Designing a Helical Minibinder Against a Bacterial AAA_3 ATPase

The target is an AAA_3 protein from Bacteria, annotated as an ATPase associated with various cellular activities; the chain used here may be only one domain of it. ATPases of this broad family use the energy of ATP to remodel other molecules.

Target sequence: MLERGEVTPCLSAPDLARLREALGLIRVTDQLIEYVVQVVRRTRTDDNVLVGAGPRATQSLLRASRAWAALAGRDFVSPDDVRAVALPVIEHRLLLRPESELEGMRASEVLDRILHEVPVPR

The binder is a 65-residue minibinder built from three helices.

Starting binder sequence: SIEETKKFYKEALKLFIKSGNFEKALLVMLLVKELVKKYPNTEEGEEFKELFEELKEEFEEFKNS

Modelled complex:
Amino acid sequence: MLERGEVTPCLSAPDLARLREALGLIRVTDQLIEYVVQVVRRTRTDDNVLVGAGPRATQSLLRASRAWAALAGRDFVSPDDVRAVALPVIEHRLLLRPESELEGMRASEVLDRILHEVPVPR
Amino acid sequence: SIEETKKFYKEALKLFIKSGNFEKALLVMLLVKELVKKYPNTEEGEEFKELFEELKEEFEEFKNS
């Protein structure tokens, strides 16, 4: 496994692709997928947000949630996993209104409110 | 070697944190955790557990930044 002279296997595109494929086996319920969709959708309608996150953010959040669950040793995603990774995944996709930023509003506060406002069945 | 492997993962995590790549940083953490699983109850495994805990501190700081 730790052979000298090999190209760095853990950073190679094939190694990352295999890991991502395995992460696809981590279960996520339809209800939780809908929760993620609604969270991303709410970023586009929030009064403090000028430009919200789009559908690609939905996919990124699901991938990150699966990876987070896997890191915890689980083969399923929970709502806590979504909440744990939401900010680092979505923060760069939000543009707050200038007025809101001048008042001290942060993307984290907006996202945290949305995460708690959107109901999660079960 | 174990030391070369540890240095490699440390540098990989630093790279992805520096570039702001949360998803790839998270994949590095998963890869190290897989090494721990591959060598249970061995001296090598204890070295990889220590590496994982060291990297976890840096990763958590990145996640919360």

The site on the target has three parts. A loop carries Thr8, Pro9, Cys10 and Leu11. A helix after it presents Leu16, Leu19, Arg20 and Leu23. Beyond these lie Arg63, Ala67, Trp68, Ala70 and Leu71, with Val85, Pro88 and Val89 close by. The surface is mostly nonpolar, edged by arginines. The binder's helix 1 faces the loop, helix 2 runs across the middle, and helix 3 reaches Trp68 and Leu71.

Structures and rankings alike are computed, not measured: each outcome reflects how favorably a model judges the predicted interface. Each design is compared with the reference, meaning the best-ranked design so far.

1. The first substitution is lysine 33 to glutamine, on helix 2. In the reference, the Lys33 side chain hydrogen-bonds to the backbone of the target's Leu71. The design ranks far better and becomes the new reference. Gln33 keeps that hydrogen bond and also packs against Leu71, while the pose shifts slightly elsewhere. A likely reason is that a neutral polar side chain suits this spot better than a charged one, since no contact makes use of the lysine's charge.

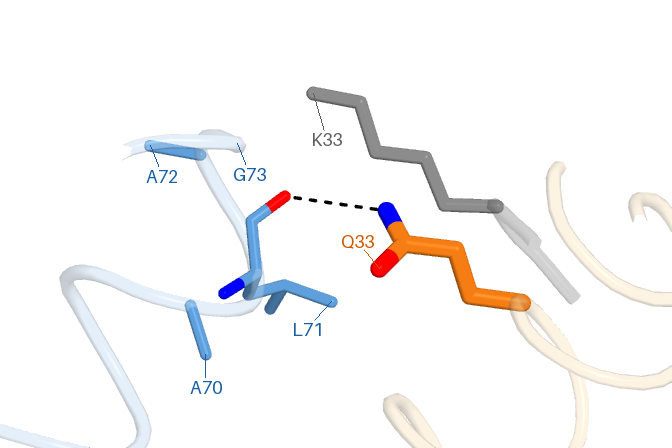
Lysine 33 to glutamine beside the target's Ala70 and Leu71, with the old side chain in gray, the new one in orange and the target's residues in blue. In every panel, a dashed line is a polar contact in that particular model; the text counts only contacts that most of the models share.

2. Two substitutions come together: glutamate 23 to lysine on helix 2, and phenylalanine 59 to proline on helix 3. In the reference, Glu23 forms a salt bridge with the target's Arg63 and a hydrogen bond with its Ser60, and Phe59 packs on Trp68. The pair is predicted to be very harmful, ranking far worse, and the reference stands. The model finds no trustworthy placement for the new side chains. Lysine would probably meet Arg63 with like charge, but proline fits poorly within a helix, and the two effects cannot be separated.

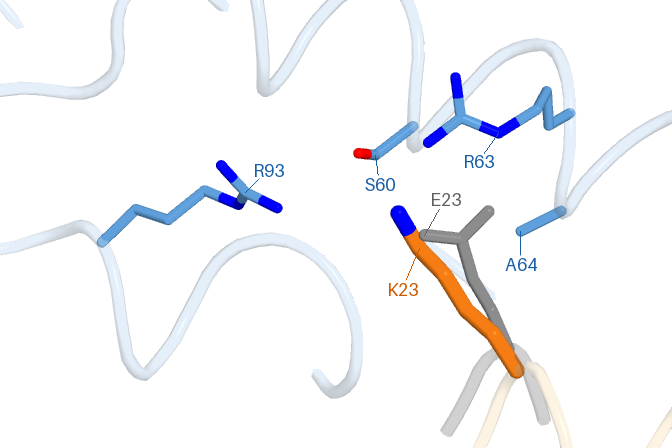
Glutamate 23 to lysine, laid onto the earlier design's pose, near the target's Ser60 and Arg63.

3. Leucine 31 to methionine and lysine 38 to threonine both fall on helix 2. In the reference, Leu31 packs on the target's Leu11, while Lys38 forms a salt bridge with Asp15 and its side chain hydrogen-bonds to the backbone of Cys10. This design ranks worse, so the reference is unchanged. Met31 now packs on Leu16, and Thr38 holds no lasting contact with the target. Losing the charge pairing with Asp15 may contribute, though the pair leaves this unproven.

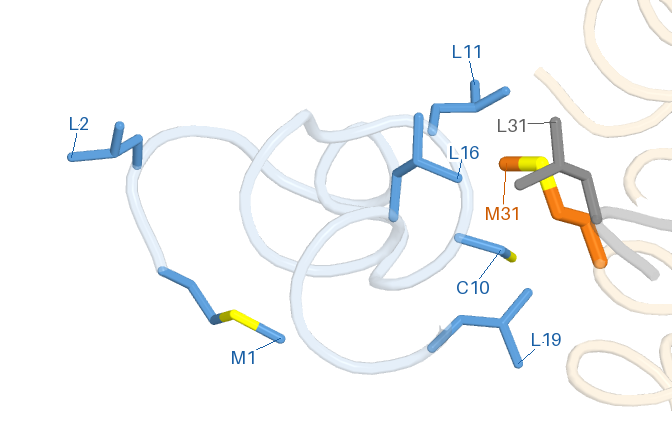
Leucine 31 to methionine near the target's Leu11, Leu16 and Leu19.

4. Phenylalanine 52 to isoleucine changes a helix 3 residue that packs on the target's Leu71. Ranked far worse, the design is not carried forward. Ile52 makes no steady contact with the target, and the pose shifts. The likely reason is size: the smaller, non-aromatic side chain no longer covers Leu71.

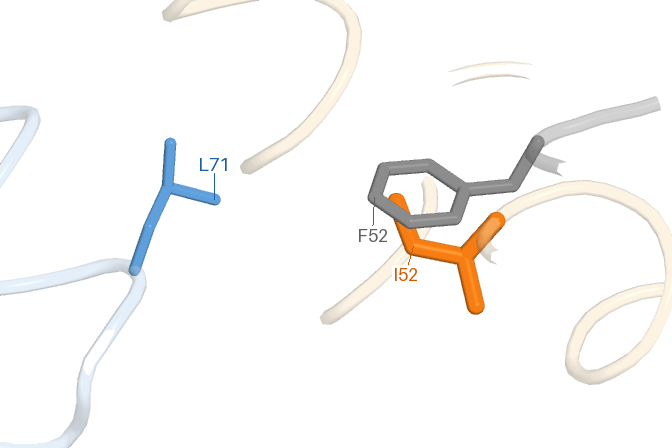
Phenylalanine 52 to isoleucine beside the target's Leu71.

5. Tyrosine 9 to arginine alters helix 1 where it meets the target's loop. Tyr9 hydrogen-bonds to the target's Thr8 and, through its side chain, to the backbone of Pro9. The substitution is predicted to be strongly harmful; the design ranks far worse and the reference stays. Arg9 makes only marginal contact with Cys10. Loss of both hydrogen bonds probably matters, although the whole pose also moves.

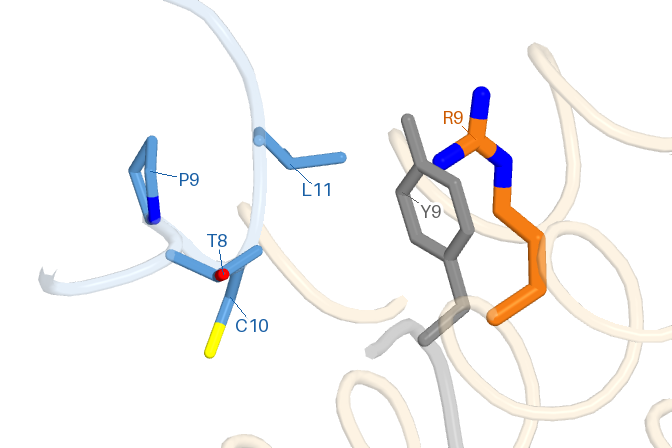
Tyrosine 9 to arginine near the target's Thr8, Pro9 and Cys10.

6. Phenylalanine 22 to leucine sits at the start of helix 2, where the phenylalanine packs on the target's Val85, Pro88 and Val89. The result ranks far worse, and the reference is kept. Leu22 still packs on Pro88 and Val89, so its own contacts do not account for so large a drop. The neighboring Glu23 loses its salt bridge with the target's Arg63 as the pose shifts, which may be part of the cause.

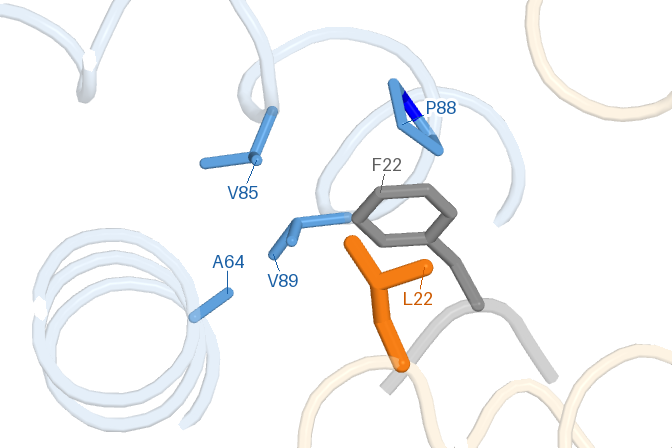
Phenylalanine 22 to leucine beside the target's Val85, Pro88 and Val89.

7. Phenylalanine 22 to glutamate places an acidic side chain at that same position, against the same Val85, Pro88 and Val89 of the target. It is predicted to be very harmful: the design ranks far worse and is set aside. No reliable pose emerges for Glu22. A negative charge is probably a poor match for this nonpolar patch.

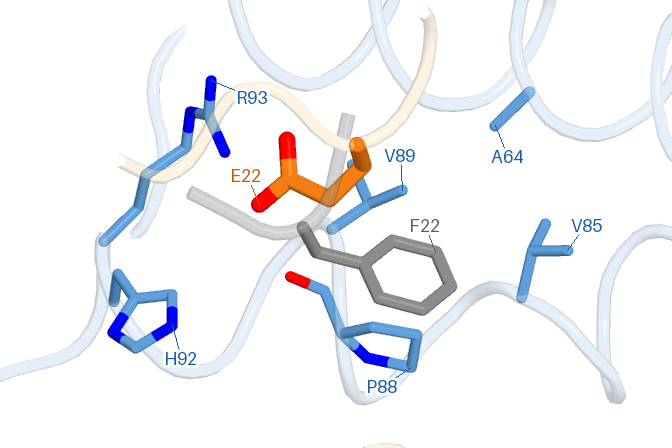
Phenylalanine 22 to glutamate near the target's Val85, Pro88 and Val89.

8. Phenylalanine 22 to valine tests a smaller nonpolar side chain in place of the one packing on Val85, Pro88 and Val89. This one is predicted to be harmless, ranking about level with the reference, which stays in place. Val22 gives up Val85 but packs on the target's Ala64, Pro88 and Val89, and Glu23 gains a salt bridge with Arg20. Staying nonpolar may help, but leucine is nonpolar too, so the contacts do not fully explain why valine is tolerated and leucine is not.

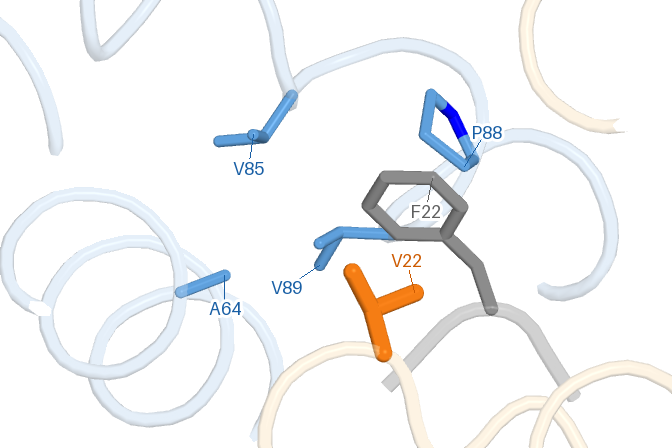
Phenylalanine 22 to valine beside the target's Ala64, Pro88 and Val89.

9. Threonine 5 to tyrosine on helix 1 is joined by leucine 30 to methionine on helix 2. Thr5 packs on the target's Pro9 and Cys10; Leu30 sits against Leu23, Ala67, Ala70 and Leu71. The design ranks far worse, leaving the reference as it was. Tyr5 finds no steady partner, while Met30 keeps most of its nonpolar surroundings and adds Leu19 and Ala22 but loses Leu71. These changes do not clearly explain the size of the drop, nor which substitution drives it.

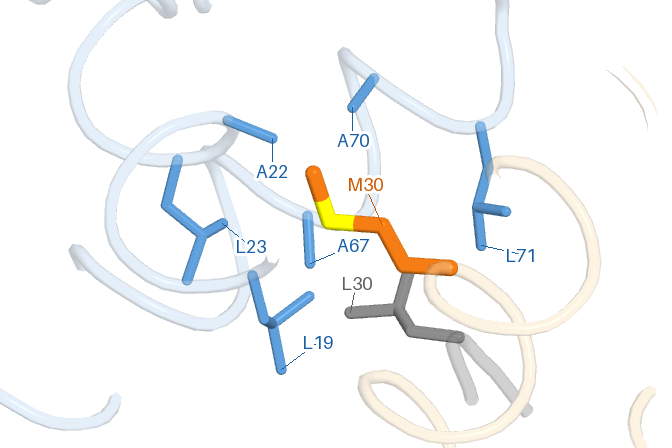
Leucine 30 to methionine among the target's Leu23, Ala67, Ala70 and Leu71.

10. Glutamine 33 to glycine and phenylalanine 52 to methionine both alter contacts with one target residue, Leu71. Gln33 packs on it and hydrogen-bonds to its backbone through the side chain, and Phe52 packs on it from helix 3. Together they are predicted to be severely harmful, and the far worse ranking leaves the reference in place. Neither new residue has a dependable pose. Glycine has no side chain with which to make the hydrogen bond, a likely part of the loss, but the share due to Met52 is unknown.

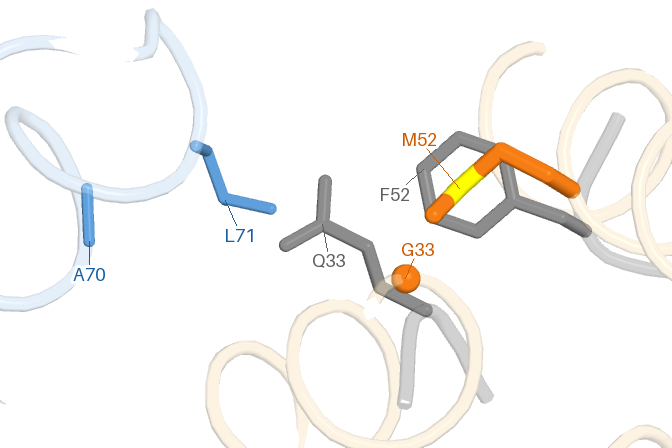
Glutamine 33 to glycine and phenylalanine 52 to methionine around the target's Ala70 and Leu71.

11. Tyrosine 9 to tryptophan and leucine 26 to tryptophan enlarge one residue on each of the first two helices. Tyr9 hydrogen-bonds to the target's Thr8 and the backbone of Pro9; Leu26 packs on Ala64, Ala67 and Trp68. Far worse is the ranking here, and the reference holds. The model cannot place either tryptophan with confidence. The extra bulk at position 26 may not fit where leucine did, but the pair does not isolate it.

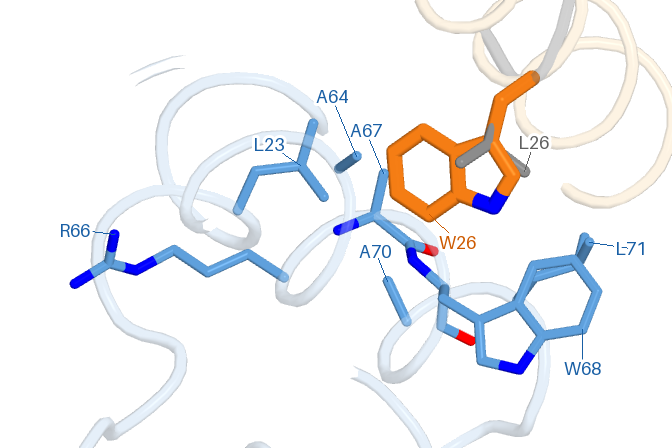
Leucine 26 to tryptophan, laid onto the earlier design's pose, near the target's Ala64, Ala67 and Trp68.

12. Methionine 29 to leucine on helix 2 is combined with phenylalanine 59 to leucine on helix 3. Met29 packs on the target's Leu71, and Phe59 on its Trp68. The combination ranks worse, and the reference does not change. Leu29 still packs on Leu71, whereas Leu59 has only slight contact with Trp68. Loss of the aromatic ring facing Trp68 is the more likely reason, though not an isolated one.

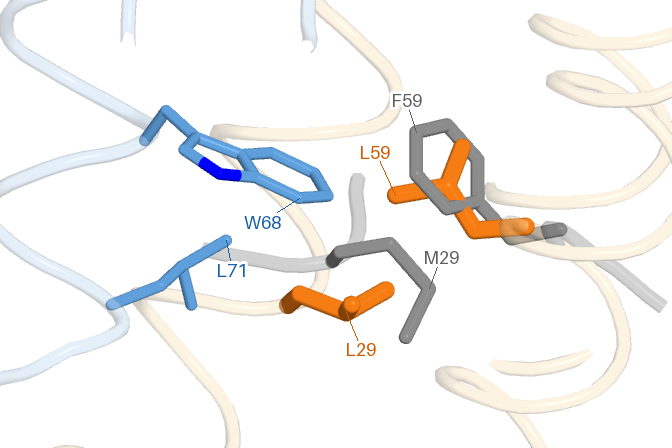
Methionine 29 to leucine and phenylalanine 59 to leucine near the target's Trp68 and Leu71.

13. Alanine 12 to serine and phenylalanine 16 to tyrosine each add a hydroxyl group to helix 1. In the reference, neither Ala12 nor Phe16 has a steady contact with the target. The pair is predicted to be helpful: the design ranks better and becomes the new reference. The Ser12 side chain hydrogen-bonds to the backbone of the target's Pro9, and that of Tyr16 to the backbone of Leu11; each also packs on the same residue. The new hydrogen bonds are a plausible reason, with the credit shared between the two.

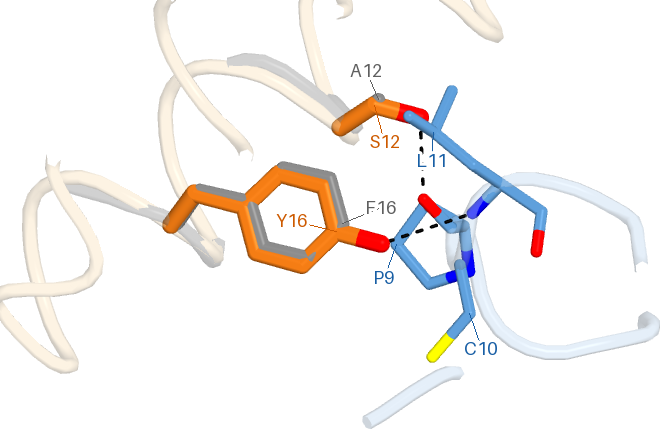
Alanine 12 to serine and phenylalanine 16 to tyrosine beside the target's Pro9 and Leu11, with the old binder laid onto the new pose.

14. Methionine 29 to tryptophan and glutamine 33 to leucine are neighboring changes on helix 2. Met29 packs on the target's Leu71, and the Gln33 side chain hydrogen-bonds to that residue's backbone. The design ranks far worse, so the reference remains. Trp29 packs on both Trp68 and Leu71, but Leu33 scarcely meets Ala70 and Leu71. Leucine's side chain cannot form the lost hydrogen bond, which may explain part of the harm.

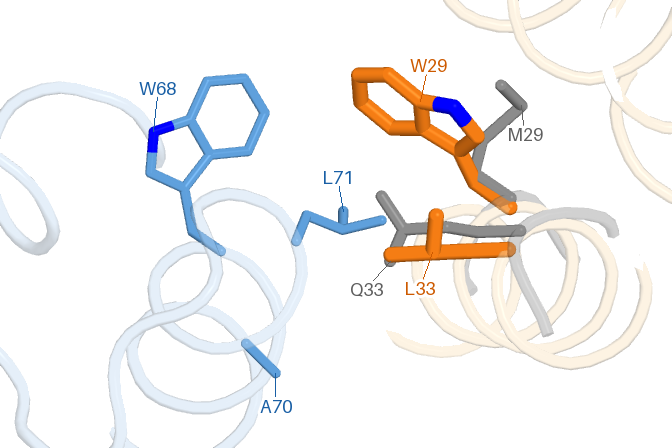
Methionine 29 to tryptophan and glutamine 33 to leucine near the target's Trp68, Ala70 and Leu71.

15. Valine 36 to isoleucine changes a helix 2 residue that has no steady contact with the target. Even so, the substitution is predicted to be harmful; the design ranks worse and the reference is retained. Ile36 makes no steady contact either, so the interface offers no explanation.

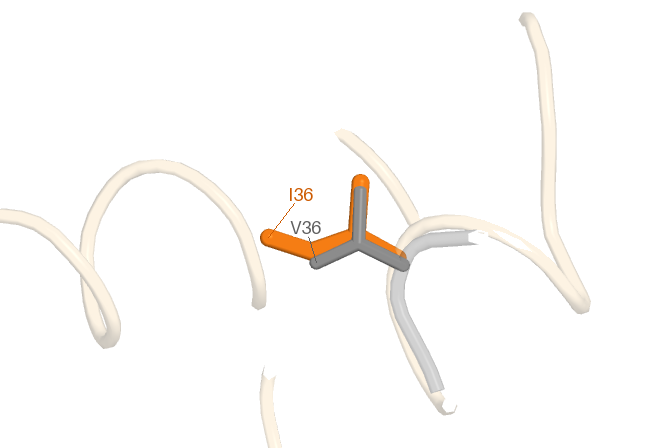
Valine 36 to isoleucine, with no target residue close enough to be drawn.

16. Phenylalanine 22 to threonine and glutamate 23 to aspartate change adjacent residues on helix 2. Phe22 packs on the target's Val85 and Pro88, and Glu23 packs on Arg63 and forms a salt bridge with it. The pair ranks far worse, and the reference stays. Thr22 hydrogen-bonds through its side chain to the backbone of Pro88, and Asp23 keeps the salt bridge. Local contacts therefore do not explain the result; elsewhere, the binder's Phe8 and Glu11 lose their packing on Pro9, which may contribute.

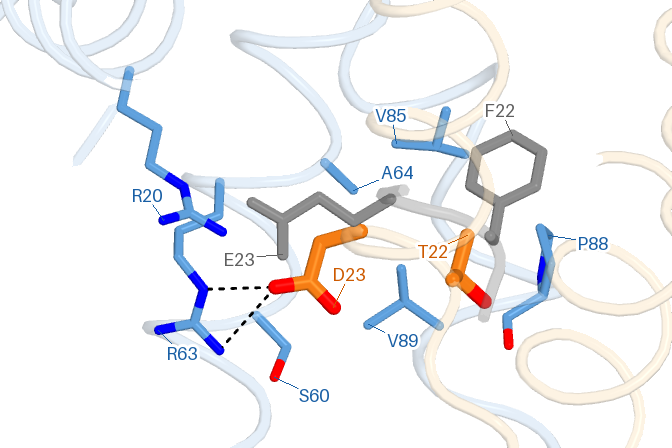
Phenylalanine 22 to threonine and glutamate 23 to aspartate near the target's Arg63, Pro88 and Val89.

17. Glycine 20 to alanine, in the loop between helices 1 and 2, is paired with phenylalanine 22 to valine. Gly20 has no steady contact with the target, and Phe22 packs on Val85 and Pro88. The design ranks better and replaces the reference. Ala20 now packs on the target's His92, while Val22 packs on Ala64, Pro88 and Val89. Valine alone was about neutral in an earlier reference, so the small nonpolar contact from Ala20 may supply the gain, but no design isolates it.

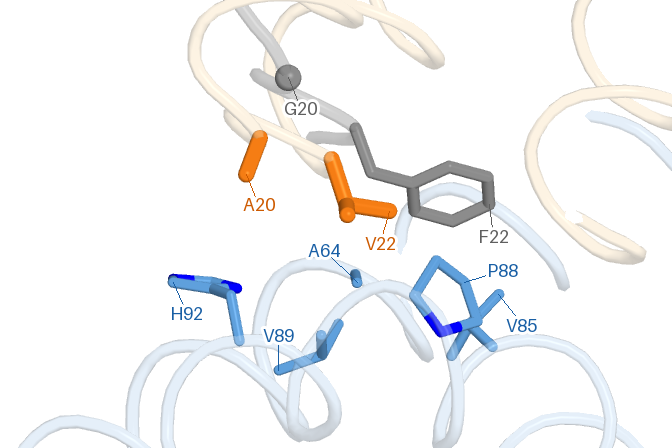
Glycine 20 to alanine and phenylalanine 22 to valine near the target's Ala64, Pro88, Val89 and His92.

This last reference is the best design overall. It carries serine 12, tyrosine 16, alanine 20, valine 22 and glutamine 33, and it ranks far better than the start, with a confidently predicted interface. Whether it binds in reality is unknown.

Final binder sequence: SIEETKKFYKESLKLYIKSANVEKALLVMLLVQELVKKYPNTEEGEEFKELFEELKEEFEEFKNS

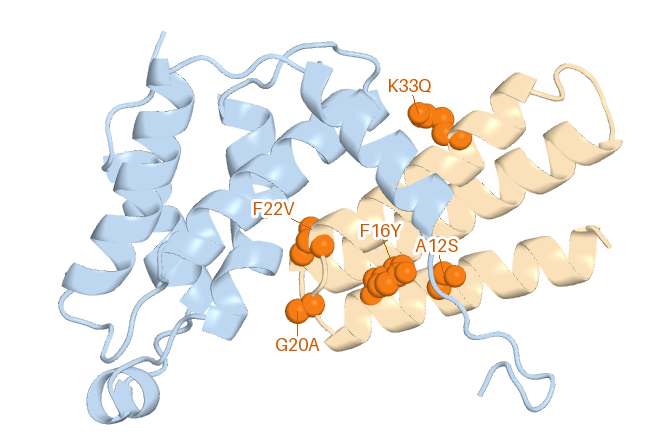
The whole final complex, with the target in pale blue, the binder in pale orange and the side chains that differ from the start as orange spheres.

What this target wants from a binder, as far as the predictions show, is a nonpolar core with a few well-placed polar contacts. On helix 2, Leu26, Met29 and Leu30 cover the target's Ala67, Trp68, Ala70 and Leu71; every change tried there ranks worse, though always alongside another.

Position 33 favors a neutral side chain that can hydrogen-bond to the backbone of Leu71. Glutamine clearly outranks lysine, and glycine and leucine fare badly in pairs. Position 52 favors phenylalanine against Leu71, since isoleucine alone ranks far worse. An aromatic residue at 59, facing Trp68, also looks favorable, with less certainty.

Position 22 accepts phenylalanine or valine against Pro88 and its neighbors. Leucine and glutamate are each predicted to be very harmful, so being nonpolar is not enough. Glutamate at 23 suits the target's Arg20 and Arg63; its replacements fail only in pairs.

On helix 1, hydroxyl-bearing side chains at 12 and 16 appear to suit the backbone of Pro9 and Leu11, and alanine at 20 may help beside His92. Tyrosine 9 is best left alone: arginine there ranks far worse, although the final model shows no direct contact from this tyrosine.

The predictions advise against putting charge into the nonpolar patch, trimming the aromatic residue at 52, or giving up the hydrogen bond at 33. They also advise caution away from the interface, as the unexplained harm at position 36 shows.